# Fitting a nanobody to the loop and helix of a DUF1573 protein

The site on this DUF1573 domain-containing protein from Eubacteriales posed a mixed chemical problem. A loop offered mostly small side chains, exposed backbone and a phenylalanine, while the adjoining helix placed leucines between aspartates. A binder had to cover nonpolar surface without stranding the nearby charges.

Target sequence: MKKLASCGFTADDFQLLVSDMLFRNKSVMDALTKYQQTNASVCNSIAKAATTCGCIKINTSKQDYSKGNTLYEMANLSKTHIEGKLCDKCAEHLEKEMGSNLFYLTSLCSIFDINLYDIILKESKRIETLGYYTLR

Starting nanobody (VHH): DVQLQESGGGLVQAGGSLRLSCAASGSILSLLMVGWWRQAPGKEREFVARILAAKHIKLADSVKGRFTISIDSAENTLALQMNRLKPEDTAVYYCFALGLEQYWGQGTQVTVSS

Computed backbone of the complex, before any changes:
């Protein structure tokens, strides 16, 4: 799928938009329950791509990490257990549900005065550090 | 599909002012973000200013206090008022918008002479 070109839209811009909408969700409980609900909707979208549309097939088996010694080697040996590709309709639906989940995660960020970009940056630094170990 | 057309560029002496305008074929207020980028010869395109959701203004540090960005909803145009212009402001200025897609104007030349 084609990546959107950069136009200077940032994680801070997204959080500003989310914060504008918080007047509709005054309670942290509304944001919390919608965060949980939209997570389930993402999972359901993936399941329905396999069970209702059929554009993908999910075949599971035991992962075999016995031949890898590094995180990179183990990642190359592991399987996604997915055959096929999401069709355009299923991909759009999954993206929409992921966007909604991100909206409510970001709502919680704003409610607790936490910056979304800072979260992403800190996690990116942790990922970079862990890339030198065999466990992830 | 949104078409963007810049106007108001030209040659001006240092310390002078110019007002750039960008006309859009669709409603500017329906666009998520509208703004201005510029590109000097031999340099990468750089951010100048934007309005997010018709209310959140951001300006590049290099133009704060000198440039003002605004929307004229009656004329459906985006404006960039540039005051106290410096030679380093010389560039092609591009209008841009983010809606369903990313839209860019053709650019208008601003030249600031010393």
């Amino acid at each position: 799928m084609k990546k959107l070109a950069s136009c200077g839209f940032t994680a801070d811009d997204f959080q500003l938009l989310v914060s504008d909408m918080l007047f509709r969700n005054k309670s942290v409980m509304d944001a919390l329950t919608k965060y949980q609900q939209t997570n389930a909707s993402v999972c359901n979208s993936i399941a329905k791509a396999a069970t209702t549309c059929g554009c993908i097939k999910i075949n599971t088996s035991k992962q075999d990490y016995s031949k890898g010694n590094t995180l990179y080697e183990m990642a190359n040996l592991s399987k996604t257990h997915i055959e096929g590709k999401l069709c355009d309709k299923c991909a759009e639906h999954l993206e929409k549900e992921m966007g909604s989940n991100l909206f409510y995660l970001t709502s919680l960020c704003s409610i607790f005065d936490i910056n979304l970009y800072d979260i992403i940056l800190k996690e990116s630094k942790r990922i970079e550090t862990l890339g030198y170990y065999t466990l992830r | 599909d949104v078409q963007l057309q810049e106007s108001g560029g030209g040659l001006v002496q240092a310390g002078g002012s110019l007002r750039l305008s960008c006309a859009a074929s669709g409603s500017i207020l329906s666009l998520l973000m509208v703004g201005w980028w510029r590109q000097a010869p031999g340099k990468e395109r750089e951010f100048v200013a934007r309005i997010l959701a018709a209310k959140h203004i951001k300006l590049a540090d290099s133009v704060k206090g000198r440039f003002t960005i605004s929307i004229d909803s009656a004329e459906n145009t985006l404006a960039l008022q540039m005051n106290r212009l410096k030679p380093e402001d010389t560039a092609v200025y591009y209008c841009f918008a983010l809606g369903l897609e990313q839209y860019w104007g053709q650019g208008t030349q601003v030249t600031v002479s010393s």

All structures and changes in binding described here were computed, and none was measured. Numbering is sequential along each chain rather than by an antibody scheme. The loop ran from target Leu4 to Phe9, and the helix carried Asp13, Leu16, Leu17 and Asp20. Each mutant was made from, and compared with, the best design so far, called the template.

## The edges of the site and the Asp13 contact

The first mutant was H56Y+Q102E. Binder His56, in CDR2, lay against target Leu16 and Asp20 and hydrogen-bonded to the latter. Gln102, in CDR3, touched target Ala5 and Cys7 and bonded to the Ala5 backbone. The pair was predicted to leave complex formation about unaffected. Tyr56 reproduced the histidine's contacts and Glu102 bonded to the Cys7 backbone instead, so similar interactions seemed to replace the old ones. The template was kept.

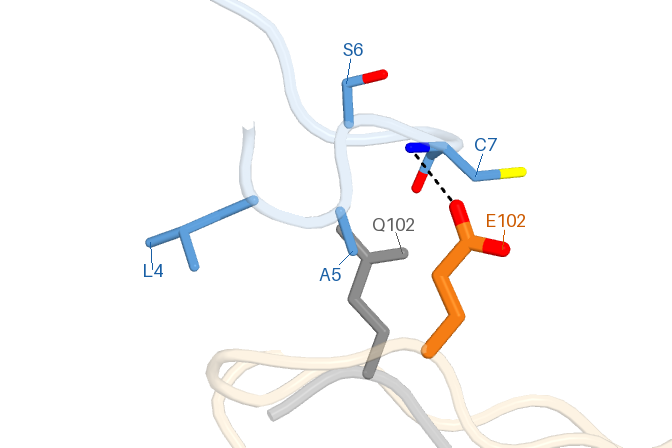
Q102E beside target Leu4, Ala5, Ser6 and Cys7, with the old side chain in gray, the new one in orange and target residues in blue. Here and below, any dashes link polar atoms that lie close in one sampled model; some don't hold up in repeat predictions, and the text doesn't count them.

R50Y replaced the CDR2 arginine that formed a salt bridge with target Asp13. The variant's predicted affinity came out about even with the template's. Tyr50 hydrogen-bonded to Asp13 and rested against it, which may have offset the lost charge pair. It was not adopted.

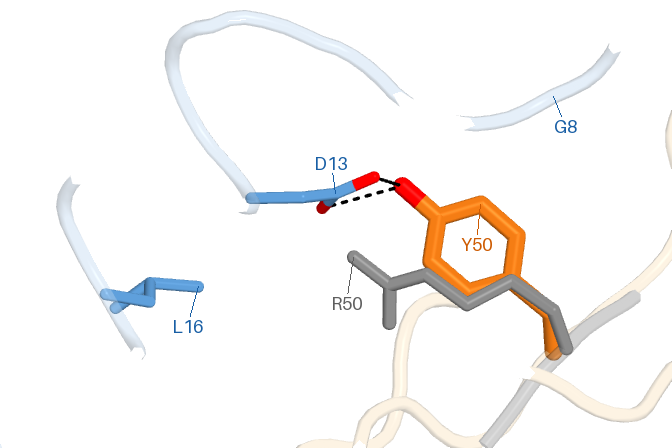
R50Y with target Gly8, Asp13 and Leu16.

R50K exchanged the same Asp13 partner for lysine. Following this substitution, the modelled complex showed improved binding. Lys50 kept the salt bridge and added a hydrogen bond to the backbone of target Gly8, while binder Met33 shifted from Cys7 to Gly8 and Trp104 reached Cys7. The compact amine probably suited a spot where it could join helix and loop. This mutant became the template.

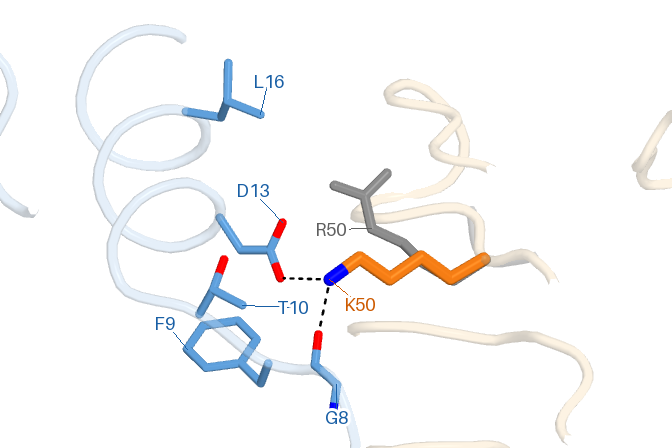
R50K among target Gly8, Phe9, Thr10, Asp13 and Leu16.

## Around Phe9 and Cys7

L32Y altered a CDR1 leucine that sat against both target Phe9 and Leu17. In the predictions, it appeared to compromise binding severely. No reliable bound arrangement emerged, so there were no new contacts to inspect. One possibility was that the rigid ring did not fit where leucine had.

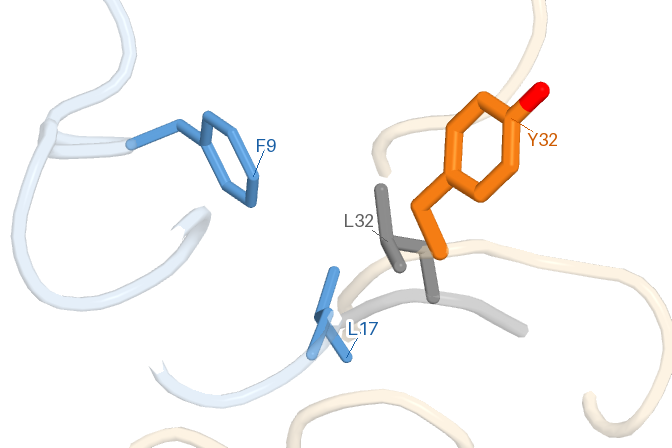
L32Y with target Phe9 and Leu17.

L52M+L98V changed two more leucines. Binder Leu52, in CDR2, spanned target Phe9, Asp13, Leu16 and Leu17, and Leu98, in CDR3, touched Phe9. The combination was predicted to strongly disfavor complex formation. Met52 kept the helix contacts but lost Phe9, and the shorter Val98 touched Cys7 instead. Uncovering the phenylalanine was a plausible cause, although the blame could not be divided between the substitutions.

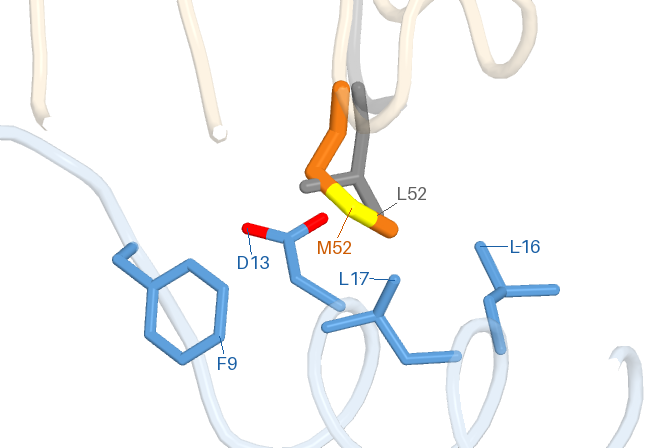
L52M with target Phe9, Asp13, Leu16 and Leu17.

F96A removed a CDR3 ring that rested on target Cys7. Set against the template, its computed affinity came out roughly level. Ala96 hardly reached Cys7, but binder Met33 and Gln102 picked up contacts there, perhaps compensating for the ring. Phe96 stayed.

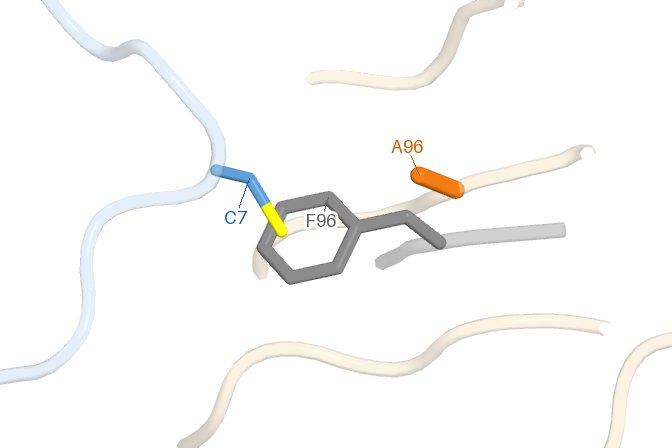
F96A beside target Cys7.

L32G stripped away the binder side chain lying on target Phe9 and Leu17. The resulting complex showed greatly impaired binding in the model. Gly32 made no lasting contact, and binder Leu52 lost target Leu16. A new salt bridge from binder Lys58 to Asp13 apparently could not make up for the missing nonpolar cover, and glycine may also have loosened CDR1.

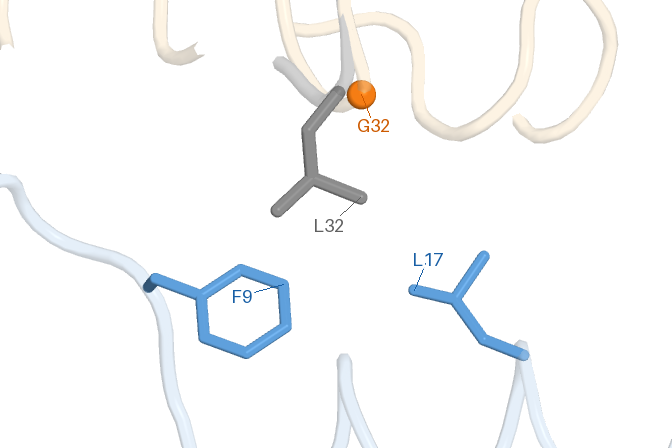
L32G with target Phe9 and Leu17.

F96I put a branched aliphatic group in place of the ring on target Cys7. It appeared neutral for predicted binding and was not retained. Ile96 only grazed Cys7, while binder Gln102 gained contact with it. As with alanine, this suggested that the phenyl ring's packing was dispensable.

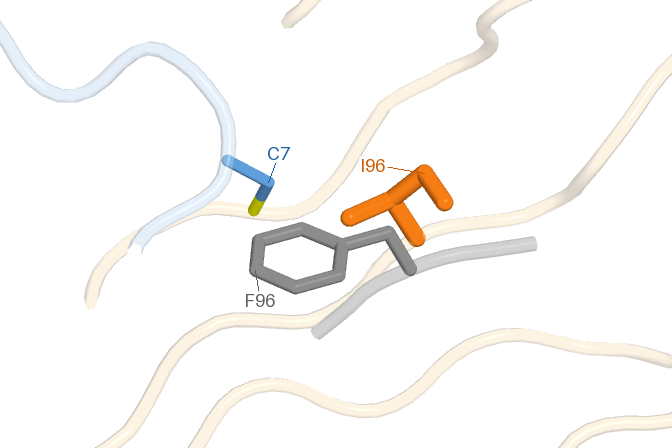
F96I beside target Cys7.

L32Q swapped the leucine facing target Phe9 and Leu17 for a polar residue of similar size. By the calculation, it likely disfavored complex formation. Gln32 lost Phe9 and merely brushed Leu17. An amide was presumably a poor partner for these hydrocarbon side chains, though its bulk may explain why it cost less than glycine.

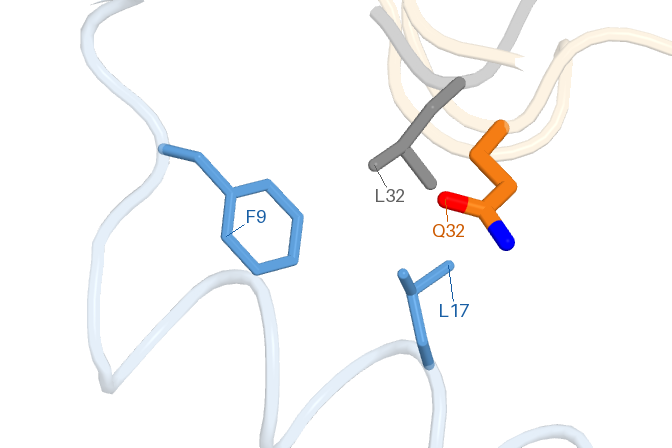
L32Q with target Phe9 and Leu17.

L32W offered the same Phe9 and Leu17 patch an indole in place of leucine. Its predicted affinity came out far behind the template's. As with tyrosine, the complex could not be modelled with confidence. Together, the variants suggested that position 32 needed leucine's size and shape as well as its nonpolar character, so Leu32 remained.

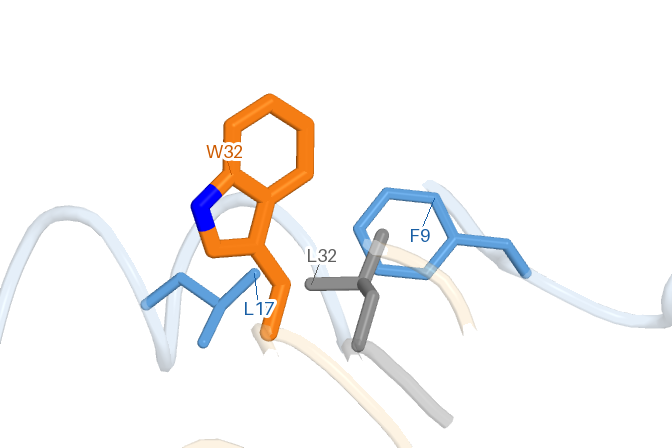
L32W with target Phe9 and Leu17.

## The helix face and its junction with the loop

H56V replaced the binder histidine that touched target Leu16 and hydrogen-bonded to Asp20. Following the substitution, modelled binding was impaired. Val56 contacted Leu17 and Asp20, but gave up Leu16 and could offer no side-chain hydrogen bond. Since tyrosine had preserved both interactions, the position seemed to suit a ring bearing a donor.

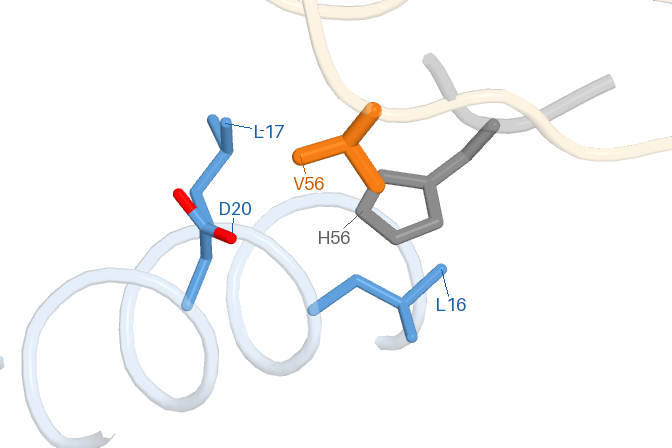
H56V with target Leu16, Leu17 and Asp20.

K50Y+F96W changed both the lysine linking target Asp13 to the Gly8 backbone and the ring on Cys7. The pair appeared to compromise predicted binding. Tyr50 hydrogen-bonded to Asp13 without the salt bridge or the Gly8 link, and Trp96 scarcely touched Cys7 despite its size. Tyrosine had earlier only matched arginine, which lysine beat, so losing Lys50 could have explained the decline. The tryptophan's own effect was not isolated.

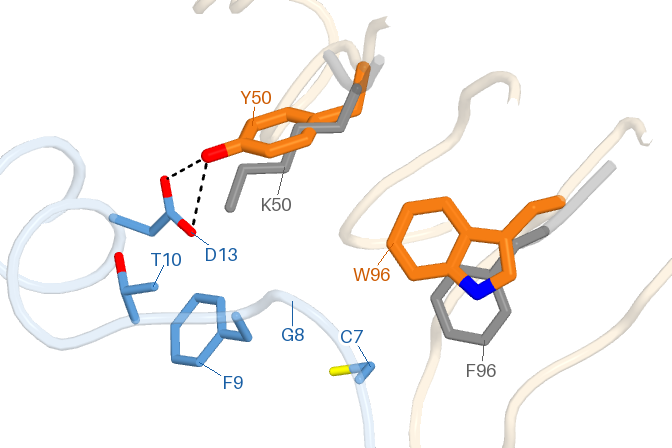
K50Y+F96W with target Cys7, Gly8, Phe9, Thr10 and Asp13.

## CDR2 and CDR3 along the rim

G99D introduced a carboxylate at a CDR3 glycine that had no steady contact with the target. It was predicted to favor complex formation. Asp99 made no steady contact either, so the interface did not explain the gain. Replacing glycine might have restrained CDR3, but that was conjecture. The mutant became the new template.

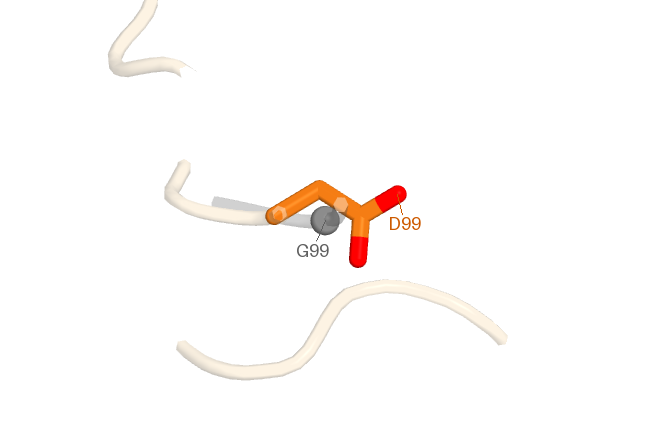
G99D, with no target residue close enough to be drawn.

A54G removed a methyl group from a CDR2 position that also lacked persistent target contact. Its computed affinity came out about even with the template's. Gly54 likewise stayed clear of the target, consistent with a methyl that contributed little. Ala54 was kept.

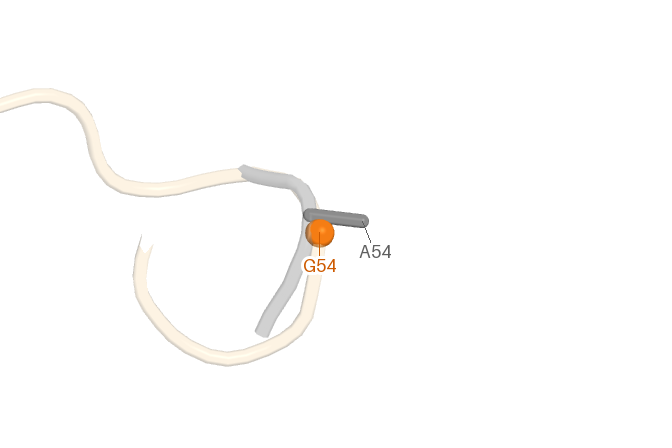
A54G, with no target residue near enough to appear.

L98Y enlarged the CDR3 leucine resting on target Phe9. The mutant complex showed weaker predicted binding. Tyr98 lay against Leu4 and Cys7 instead, and binder Trp104 lost its Cys7 contact, although Met33 gained one with Phe9. Like valine in the earlier pair, tyrosine had left Phe9, suggesting that leucine's reach suited that ring best. The template stood.

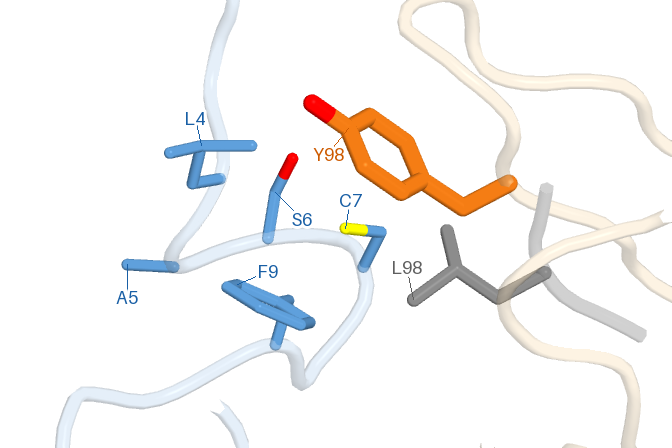
L98Y with target Leu4, Ala5, Ser6, Cys7 and Phe9.

## Asp20 and the loop backbone

K55R+F96Y touched both ends of the site. Binder Lys55, in CDR2, lay against target Asp20 and formed a salt bridge with it, while Phe96 rested on Cys7. In the model, the pair appeared to boost binding. Arg55 maintained the salt bridge, and Tyr96 kept the packing while adding a hydrogen bond to the Cys7 backbone. Binder Met33 also gained contact with Phe9, and Gln102 with Ser6. The hydroxyl offered an attractive explanation, as no other residue tried at 96 made that bond, but neither substitution was tested alone. Both entered the template.

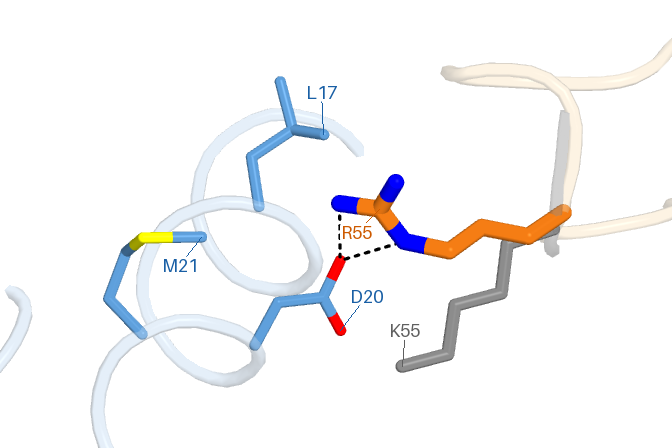
K55R with target Leu17, Asp20 and Met21.

H56Y+Q102E was then tried on this background. Binder His56 still touched target Leu16 and bonded to Asp20, while Gln102 now lay against Ala5 and Ser6 and bonded to the Cys7 backbone. Here the pair was predicted to disfavor complex formation. Tyr56 again preserved the helix contacts, but Glu102 barely reached Ser6 and Cys7, and both its backbone bond and that of Tyr96 were absent. The contacts pointed toward the glutamate, without proving it responsible. A formerly neutral pair may have become costly because there was now a hydrogen-bond network to disturb.

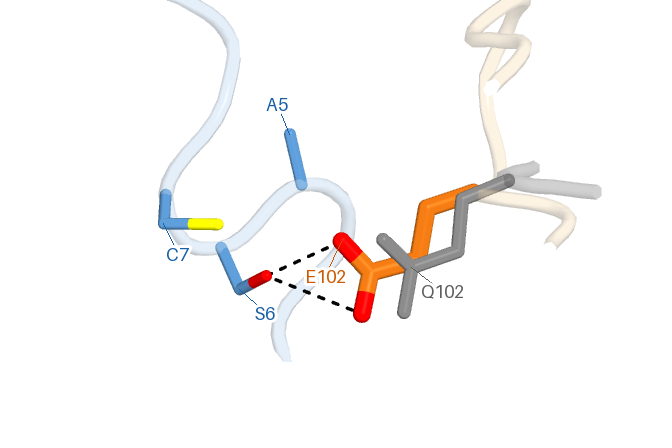
Q102E beside target Ala5, Ser6 and Cys7.

## What this target wants from a binder

The best design carried R50K+K55R+F96Y+G99D. It was predicted to bind far better than the starting nanobody, and its interface was modelled with confidence.

Final sequence: DVQLQESGGGLVQAGGSLRLSCAASGSILSLLMVGWWRQAPGKEREFVAKILAARHIKLADSVKGRFTISIDSAENTLALQMNRLKPEDTAVYYCYALDLEQYWGQGTQVTVSS

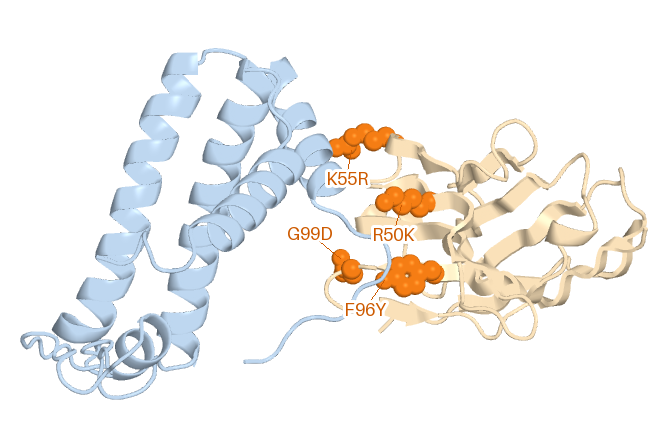
The whole final complex, with the target in pale blue, the binder in pale orange and side chains that differ from the start as orange spheres.

The predictions favored a nonpolar center built around target Phe9, covered by binder Leu32, Met33, Leu52 and Leu98, with Leu52 extending onto the helix leucines. Leu32 had the clearest support, since larger, smaller and polar replacements all fared worse.

Around that center, they favored polar groups with the right reach: Lys50 between target Asp13 and the Gly8 backbone, and a positive residue at 55 plus a hydrogen-bonding ring at 56 for Asp20. At the loop, binder Tyr96 and Gln102 bonded to the Cys7 backbone, while framework Trp37 and Trp104 lay against that residue. Asp99 was favored without a visible contact, and Arg55 and Tyr96 were supported only as a pair.

The models argued against aromatics at 32 or 98, glycine or glutamine at 32, valine at 56, and the L52M+L98V and K50Y+F96W combinations. They also disfavored H56Y+Q102E once the loop's backbone bonds were in place.